# Mutating a nanobody against an HxlR family regulator

The target was an HxlR family transcriptional regulator from Micrococcales: MTDRTSSRSDLPIEEAVGGACPSFVTAMDIIGRRWTGIIIEAIGRDCTGFAEISRFVGHIGDTMLAKRLRELETDGLVERTVVDTRPLRVRYTLTIAGLALLPILEDITSWGHAYGATENPTGTSDTHERDTRTTEEN

The starting design was a 118-residue nanobody: EVQLVESGGGLVQPGGSLTLSCAASGFTFPIYVMAWYRQAPGKKRELVAGITRKGNASYMDSVKGRFTISRDNAKNSVYLQMNSLRAEDTAVYYCAAYQYRGGSRMYWGQGTLVTVSS

The predicted pose of the binder on its target:
């Protein structure tokens, strides 16, 4: 029931769909969620408790932080363990996949410093919508 | 100048053990995340183990329970204890250093060859 003349592509079906690599799309969906990068950084800096992470990140509500941590666990980037202490404590650590992401996030930051920040602040925040990111007139 | 110098590689039989060492200089070692990567012929370089400033270690699944990463901040050194070695562990192993602050680059050693063969 295939309508295409291509009997079978050597490419993975994901690459044939729209030209975007599915692995890249998945990665951007993960790192593009608000707070995700800074939460990963916090844990990589040995903030292992919920309160420590909350303080490092700043301006994140507890409900949102809990949601992001659960998502990061599900995505295989963060491991949650119960530490056998009195009282019992929860620790968050990076998995190998989460650890591997740290230098990538730093390269993104370096790119932003070199190309994203301008010396002409133009008055428009680039944190709201990228449609005015050119900040050329703001 | 930043230097990472690996040592301890060699030929070992399956089931054997090796300890890799990495001596670091030219940067403030205690604030870096340290890692071991490996690259087998024809394969992508892969992250094997990493250890944070405070000693929180992470491992790829296939080496978990067999390999142990550790660091000695007083000696500016990181180690990889490899036990129960298998043929698929054969690779060039690279020490790497990474800092979270903006502008830091990953630093790499030259690599040390580990061959697991009968």
């Amino acid at each position: 029931m295939t309508d295409r003349t291509s009997s079978r592509s050597d490419l993975p079906i994901e690459e044939a769909v729209g030209g975007a690599c599915p692995s890249f799309v998945t990665a951007m969906d993960i790192i593009g969620r608000r707070w995700t990068g800074i939460i990963i950084e916090a844990i990589g800096r040995d903030c292992t408790g919920f309160a420590e992470i909350s303080r490092f990140v700043g301006h994140i509500g507890d409900t949102m932080l809990a949601k992001r941590l659960r998502e990061l666990e599900t995505d295989g980037l963060v491991e949650r363990t119960v530490v056998d202490t009195r009282p019992l404590r929860v620790r968050y650590t990076l998995t190998i996949a989460g650890l591997a992401l740290l230098p990538i996030l730093e390269d993104i930051t370096s790119w932003g410093h070199a190309y994203g920040a301008t010396e002409n602040p133009t008055g428009t925040s680039d944190t709201h919508e990228r449609d005015t990111r050119t900040t050329e007139e703001n | 100048e930043v230097q990472l110098v690996e040592s301890g590689g060699g030929l070992v039989q399956p089931g054997g053990s090796l300890t890799l060492s990495c001596a670091a200089s030219g940067f403030t070692f205690p604030i870096y995340v340290m890692a071991w990567y490996r690259q087998a012929p024809g394969k992508k370089r892969e992250l094997v183990a990493g250890i944070t400033r405070k000693g929180n270690a992470s491992y790829m699944d296939s080496v978990k329970g067999r390999f142990t990463i550790s660091r000695d901040n007083a000696k500016n050194s990181v180690y990889l204890q490899m036990n129960s070695l298998r043929a698929e562990d054969t690779a060039v192993y690279y020490c790497a250093a990474y800092q979270y602050r903006g502008g830091s680059r990953m630093y790499w050693g030259q690599g040390t060859l580990v061959t697991v063969s009968s």

All structures were modelled, so every effect on binding should be read as a prediction. Residues are numbered sequentially along each chain, not by an antibody scheme.

The nanobody's CDR2 gathered around target loop residue D46, hydrogen bonding to it through T52, N56 and the backbone of K54. Framework residue L47 rested on a hydrophobic helical patch formed by target I96, L99 and A100. In CDR3, Y98 and M106 lay against target P103, while Y100 and R101 sat near target R45.

## S58A

The S58A variant was predicted to bind the target better. In CDR2, serine had hydrogen bonded to the backbone of target L94. Alanine gave up that bond but stayed against target T95 and I96, suggesting that the hydroxyl had not repaid the cost of its burial. This became the working design.

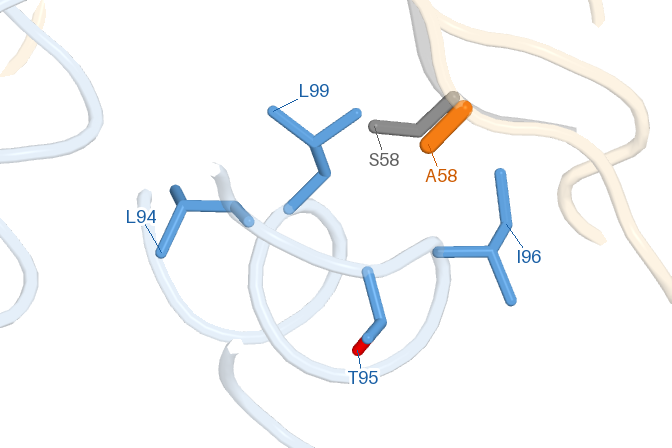
S58A beside target L94, T95, I96 and L99, with the old side chain gray, the new one orange and target residues blue. Each close-up shows one of several predicted models, with close polar atoms joined by dashes; some don't hold up in repeat predictions, and the text doesn't count them.

## R101T

The computed verdict on R101T was unchanged binding. In the working design, CDR3's R101 formed a salt bridge with target E41 and a backbone hydrogen bond to target E106. Threonine made no lasting contact, but the nanobody shifted, bringing its Y32 and V33 against target R45 and L99, perhaps in compensation. The mutation was not kept.

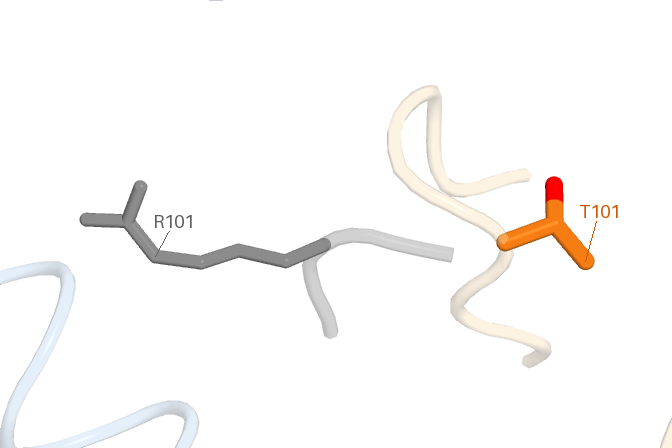
R101T, with the old binder overlaid on the new pose and no target residue near enough to show.

## G102N

Modelled in complex with the target, the G102N variant seemed no different as a binder. Both glycine and asparagine merely grazed target E106 from this CDR3 position, so the amide apparently found no useful partner. Glycine stayed.

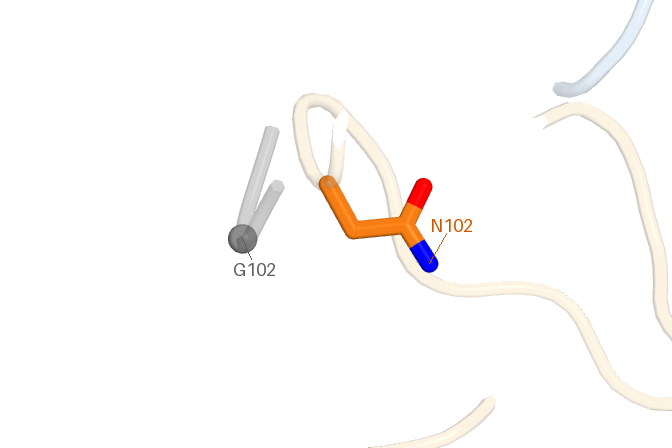
G102N, with no target residue close enough to draw.

## A58L+Y100R+M106F

Introducing A58L+Y100R+M106F greatly decreased predicted affinity. Leucine touched target I96 but lost T95, and arginine left the tyrosine's partners, target E41 and L102, for the positively charged R45. Phenylalanine kept target P103 and added L102 and E106, but in the altered pose binder T52 and K54 lost their hydrogen bonds to target D46. Those losses or charge repulsion may have mattered, although no single mutation could be blamed. The set was discarded.

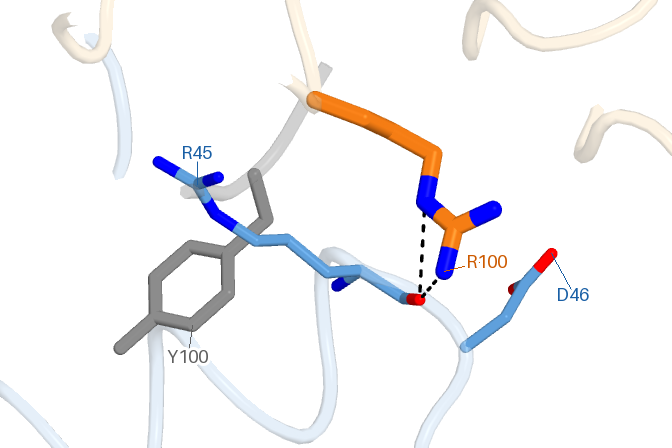
Y100R near target R45 and D46, with the old binder overlaid on the new pose.

## A58Y+Y100E+R101S

The A58Y+Y100E+R101S variant was predicted to bind far worse. It could not be placed reliably on the target, so its contacts were unknown. Tyrosine may have crowded the site at target T95 and I96, while the other mutations would have put a negative charge near target E41 and removed its salt bridge. None was retained.

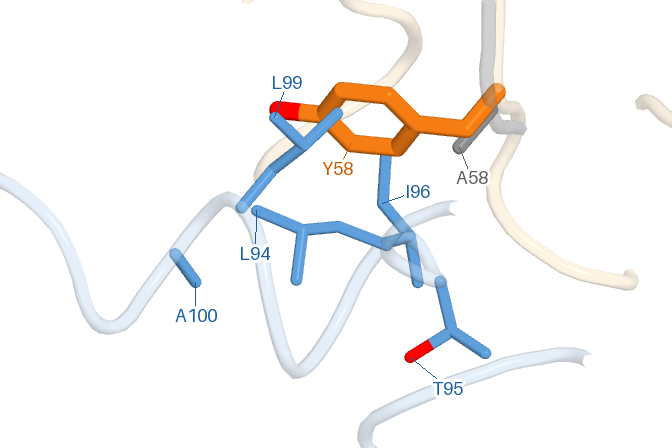
A58Y overlaid on the earlier pose, beside target L94, T95, I96, L99 and A100.

## Y59F+Y98Q+G103E

For Y59F+Y98Q+G103E, the modelled verdict was little change in binding. Binder position 59 still only brushed target I96, and the new glutamate found no steady partner. Glutamine touched target P103 but lost the tyrosine's contacts with target L102 and E106, suggesting that the ring at 98 was dispensable. The working design stood.

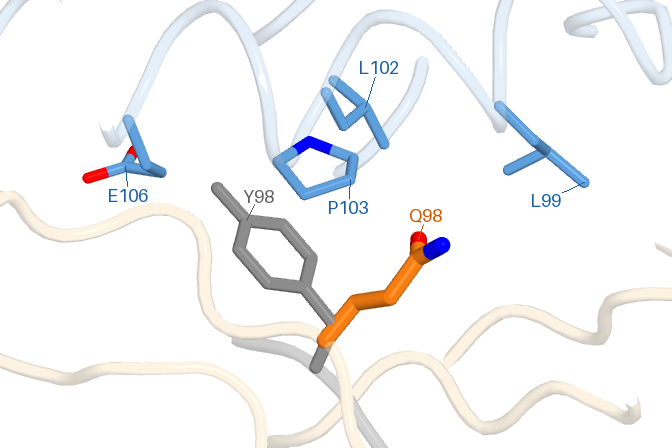
Y98Q beside target L99, L102, P103 and E106.

## T52R

In the modelled complex, T52R appeared to be a weaker binder. Threonine had hydrogen bonded to target D46. Arginine formed a salt bridge there and bonded to the backbones of target I43 and Y92, but also approached the like charge of target R91. The nanobody moved, and its K54 and N56 lost their bonds to D46. The long side chain probably disrupted more than it added, and threonine was retained.

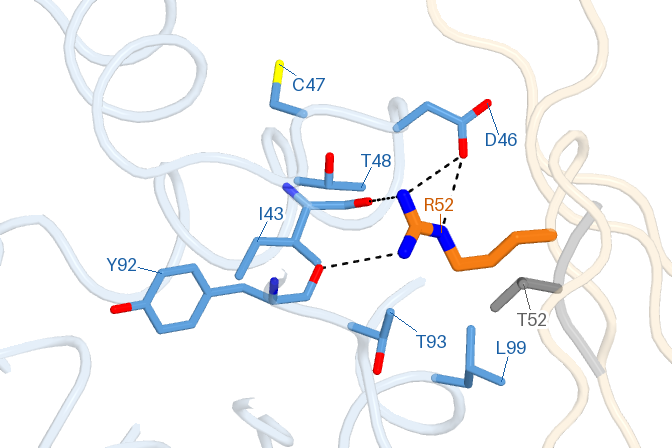
T52R among target residues including I43, D46, T48 and Y92.

## G102Y

Introducing G102Y left the expected affinity about the same. Where glycine had skimmed target E106, tyrosine skimmed target H113. Binder Y98 lost some contact and T52 gained some, but the new ring apparently found no pocket. It was not adopted.

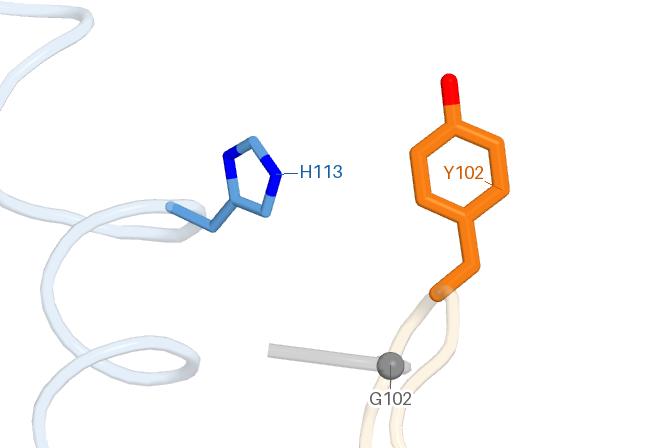
G102Y near target H113, with the old binder overlaid on the new pose.

## G50P+Y59F+Y100W

The G50P+Y59F+Y100W variant was computed to bind much worse. Proline pressed on target I96 and L99, which glycine had hardly reached, and phenylalanine remained peripheral. Tryptophan kept the tyrosine's partners, added target R45 and E106, and hydrogen bonded to target E41. However, binder L47 lost target L99, and binder N56 lost target T93. Backbone strain from proline or bulk from tryptophan could have been responsible, but the contacts alone did not explain so large a drop. The set was dropped.

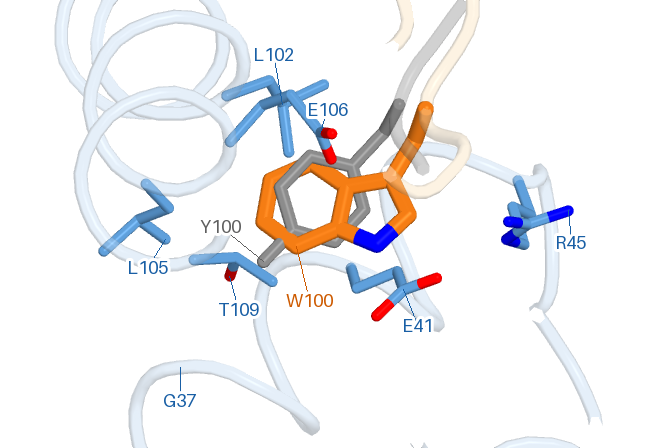
Y100W among target residues including E41, R45, L102 and E106.

## R101Y

The predicted verdict on R101Y was unchanged binding. Like threonine, tyrosine surrendered the arginine's links to target E41 and E106, while binder Y32 and V33 moved onto target R45 and L99. The salt bridge again seemed replaceable. The working design still carried only S58A.

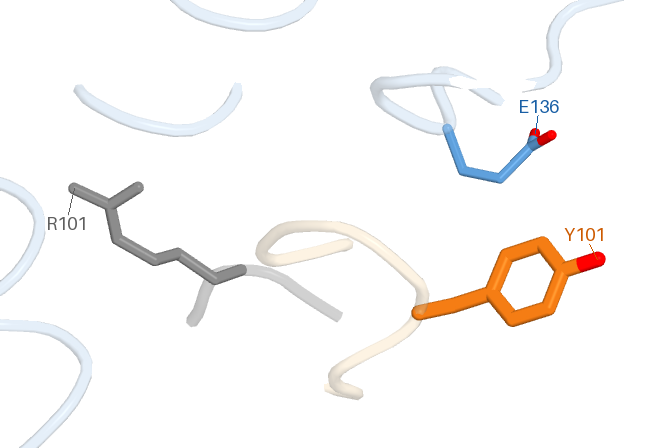
R101Y near target E136, with the old binder overlaid on the new pose.

## Y98L+Q99E+R101G

Modelled with the target, the Y98L+Q99E+R101G variant was seemingly a stronger binder. Leucine covered target L102, P103 and E106 as tyrosine had, without the hydrogen bond to the L102 backbone. Position 99 made no stable contact before or after, and glycine gave up the salt bridge to target E41. In the shifted pose, binder Y32 met target R45 and E106, and binder V33 met target L99. A compact hydrophobic residue and a more flexible loop may have helped CDR3 settle, but their contributions could not be separated. All three mutations joined the working design.

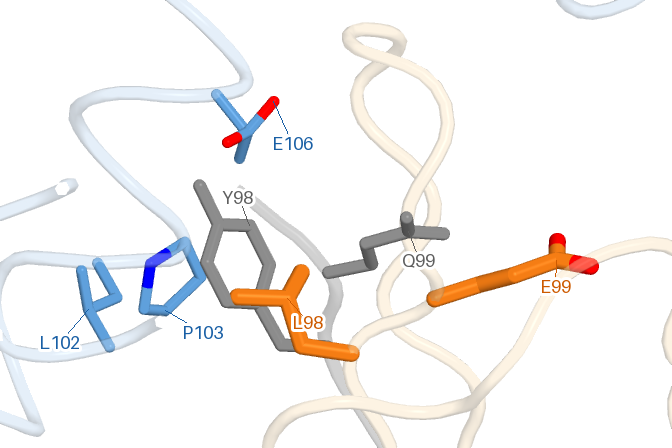
Y98L and Q99E with target L102, P103 and E106, the old binder overlaid on the new pose.

## F29L

Introducing F29L left predicted affinity essentially unchanged. Neither side chain engaged the target steadily from this CDR1 position, which probably explained the indifference. Phenylalanine stayed.

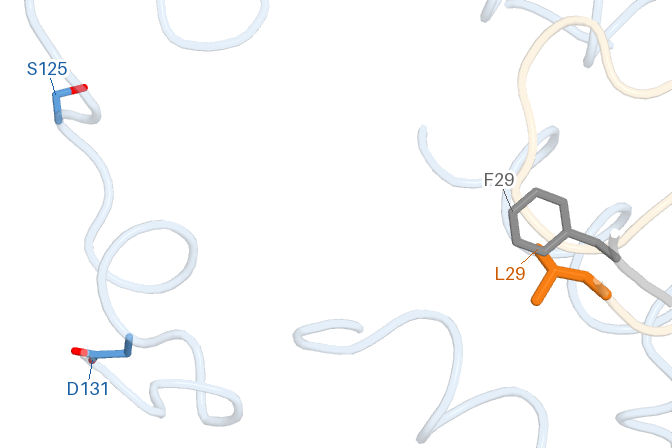
F29L with target S125 and D131.

## Y100V

The Y100V variant was predicted to bind the target better. Tyrosine had by now been resting only on target R45. Valine fitted against target E41, R45 and L102, and its backbone hydrogen bonded to R45. As the pose adjusted, binder Y32 and V33 lost their recent contacts, while the backbone of binder G101 bonded to target E106. The smaller, branched side chain plausibly let the loop's backbone approach the helices. Y100V was carried forward.

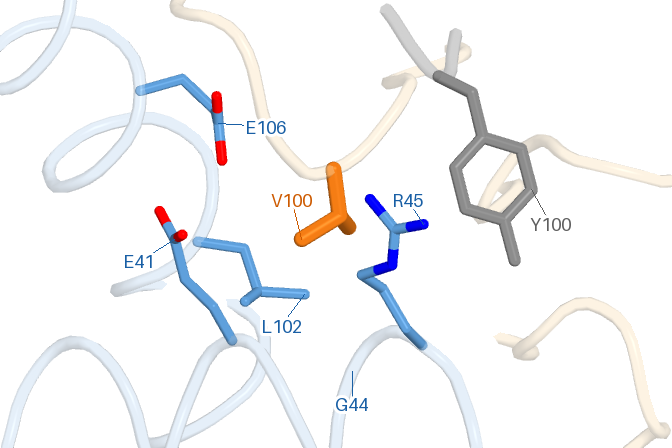
Y100V among target E41, G44, R45, L102 and E106, with the old binder overlaid on the new pose.

## G102T

The verdict on G102T was no real change in computed binding. Glycine had lightly touched target E106, T109 and H113. Threonine made a backbone hydrogen bond to E106 without evident benefit, consistent with a tolerant position at the edge of the interface. It was not kept.

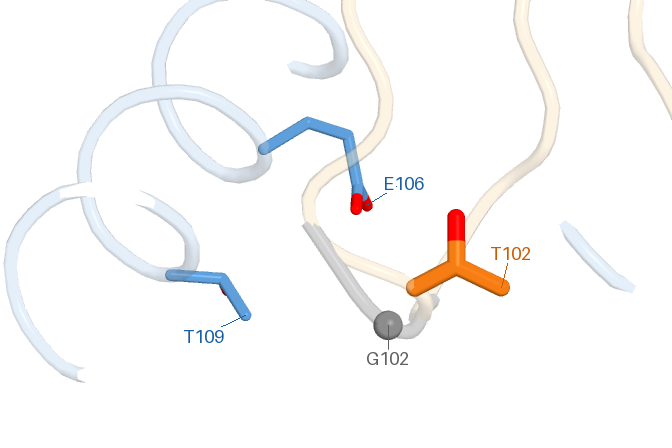
G102T beside target E106 and T109.

## K54Q+A58S+V100Y

Introducing K54Q+A58S+V100Y sharply decreased predicted affinity. Glutamine preserved the lysine's contacts with target D46, and serine restored the bond to target L94. Tyrosine again touched only target R45, while binder L98 lost target P103 and the backbones of binder G101 and G103 lost their bonds to target E106. Reversing two favorable mutations was the likely cause, although K54Q was never tested alone. The working design was retained.

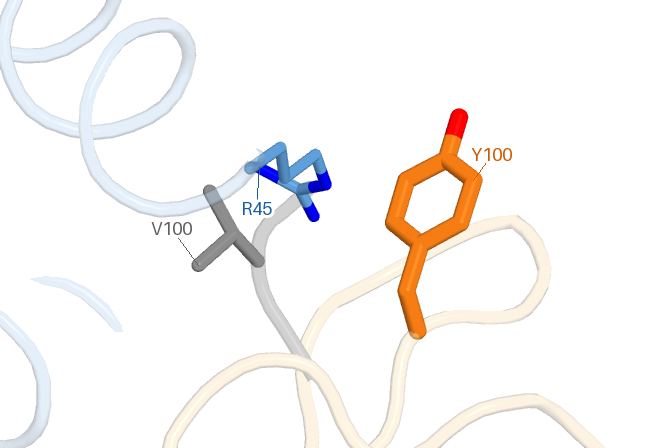
V100Y beside target R45, with the old binder overlaid on the new pose.

## S58A+Y98L+Q99E+Y100V+R101G

The best design overall combined these mutations and was predicted to bind far better than the starting nanobody: EVQLVESGGGLVQPGGSLTLSCAASGFTFPIYVMAWYRQAPGKKRELVAGITRKGNAAYMDSVKGRFTISRDNAKNSVYLQMNSLRAEDTAVYYCAALEVGGGSRMYWGQGTLVTVSS

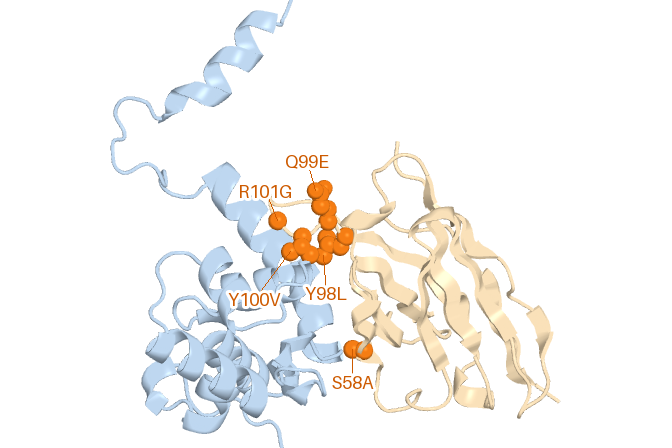
The final complex, with the target pale blue, the binder pale orange and side chains that differ from the start as orange spheres.

The predictions favored a binder that surrounds target D46 with hydrogen bonds, here from the short polar side chains of T52 and N56 and the backbones of R53 and K54. They also favored hydrophobic cover along the target helix from I96 to P103, supplied by binder L47, L98 and M106, with a small alanine at 58 against target T95. In CDR3, compact valine at 100 suited the site formed by target E41, R45 and L102, while the backbones of G101 and G103 engaged target E106.

Single substitutions at binder positions 29, 101 and 102 made little predicted difference. The models argued against arginine at 52 and, with less certainty because they came in combinations, against proline at 50, large residues at 58, and charged residues or tryptophan at 100. Compact side chains that preserved the surrounding hydrogen bonds generally fared better than large ones that added contacts of their own.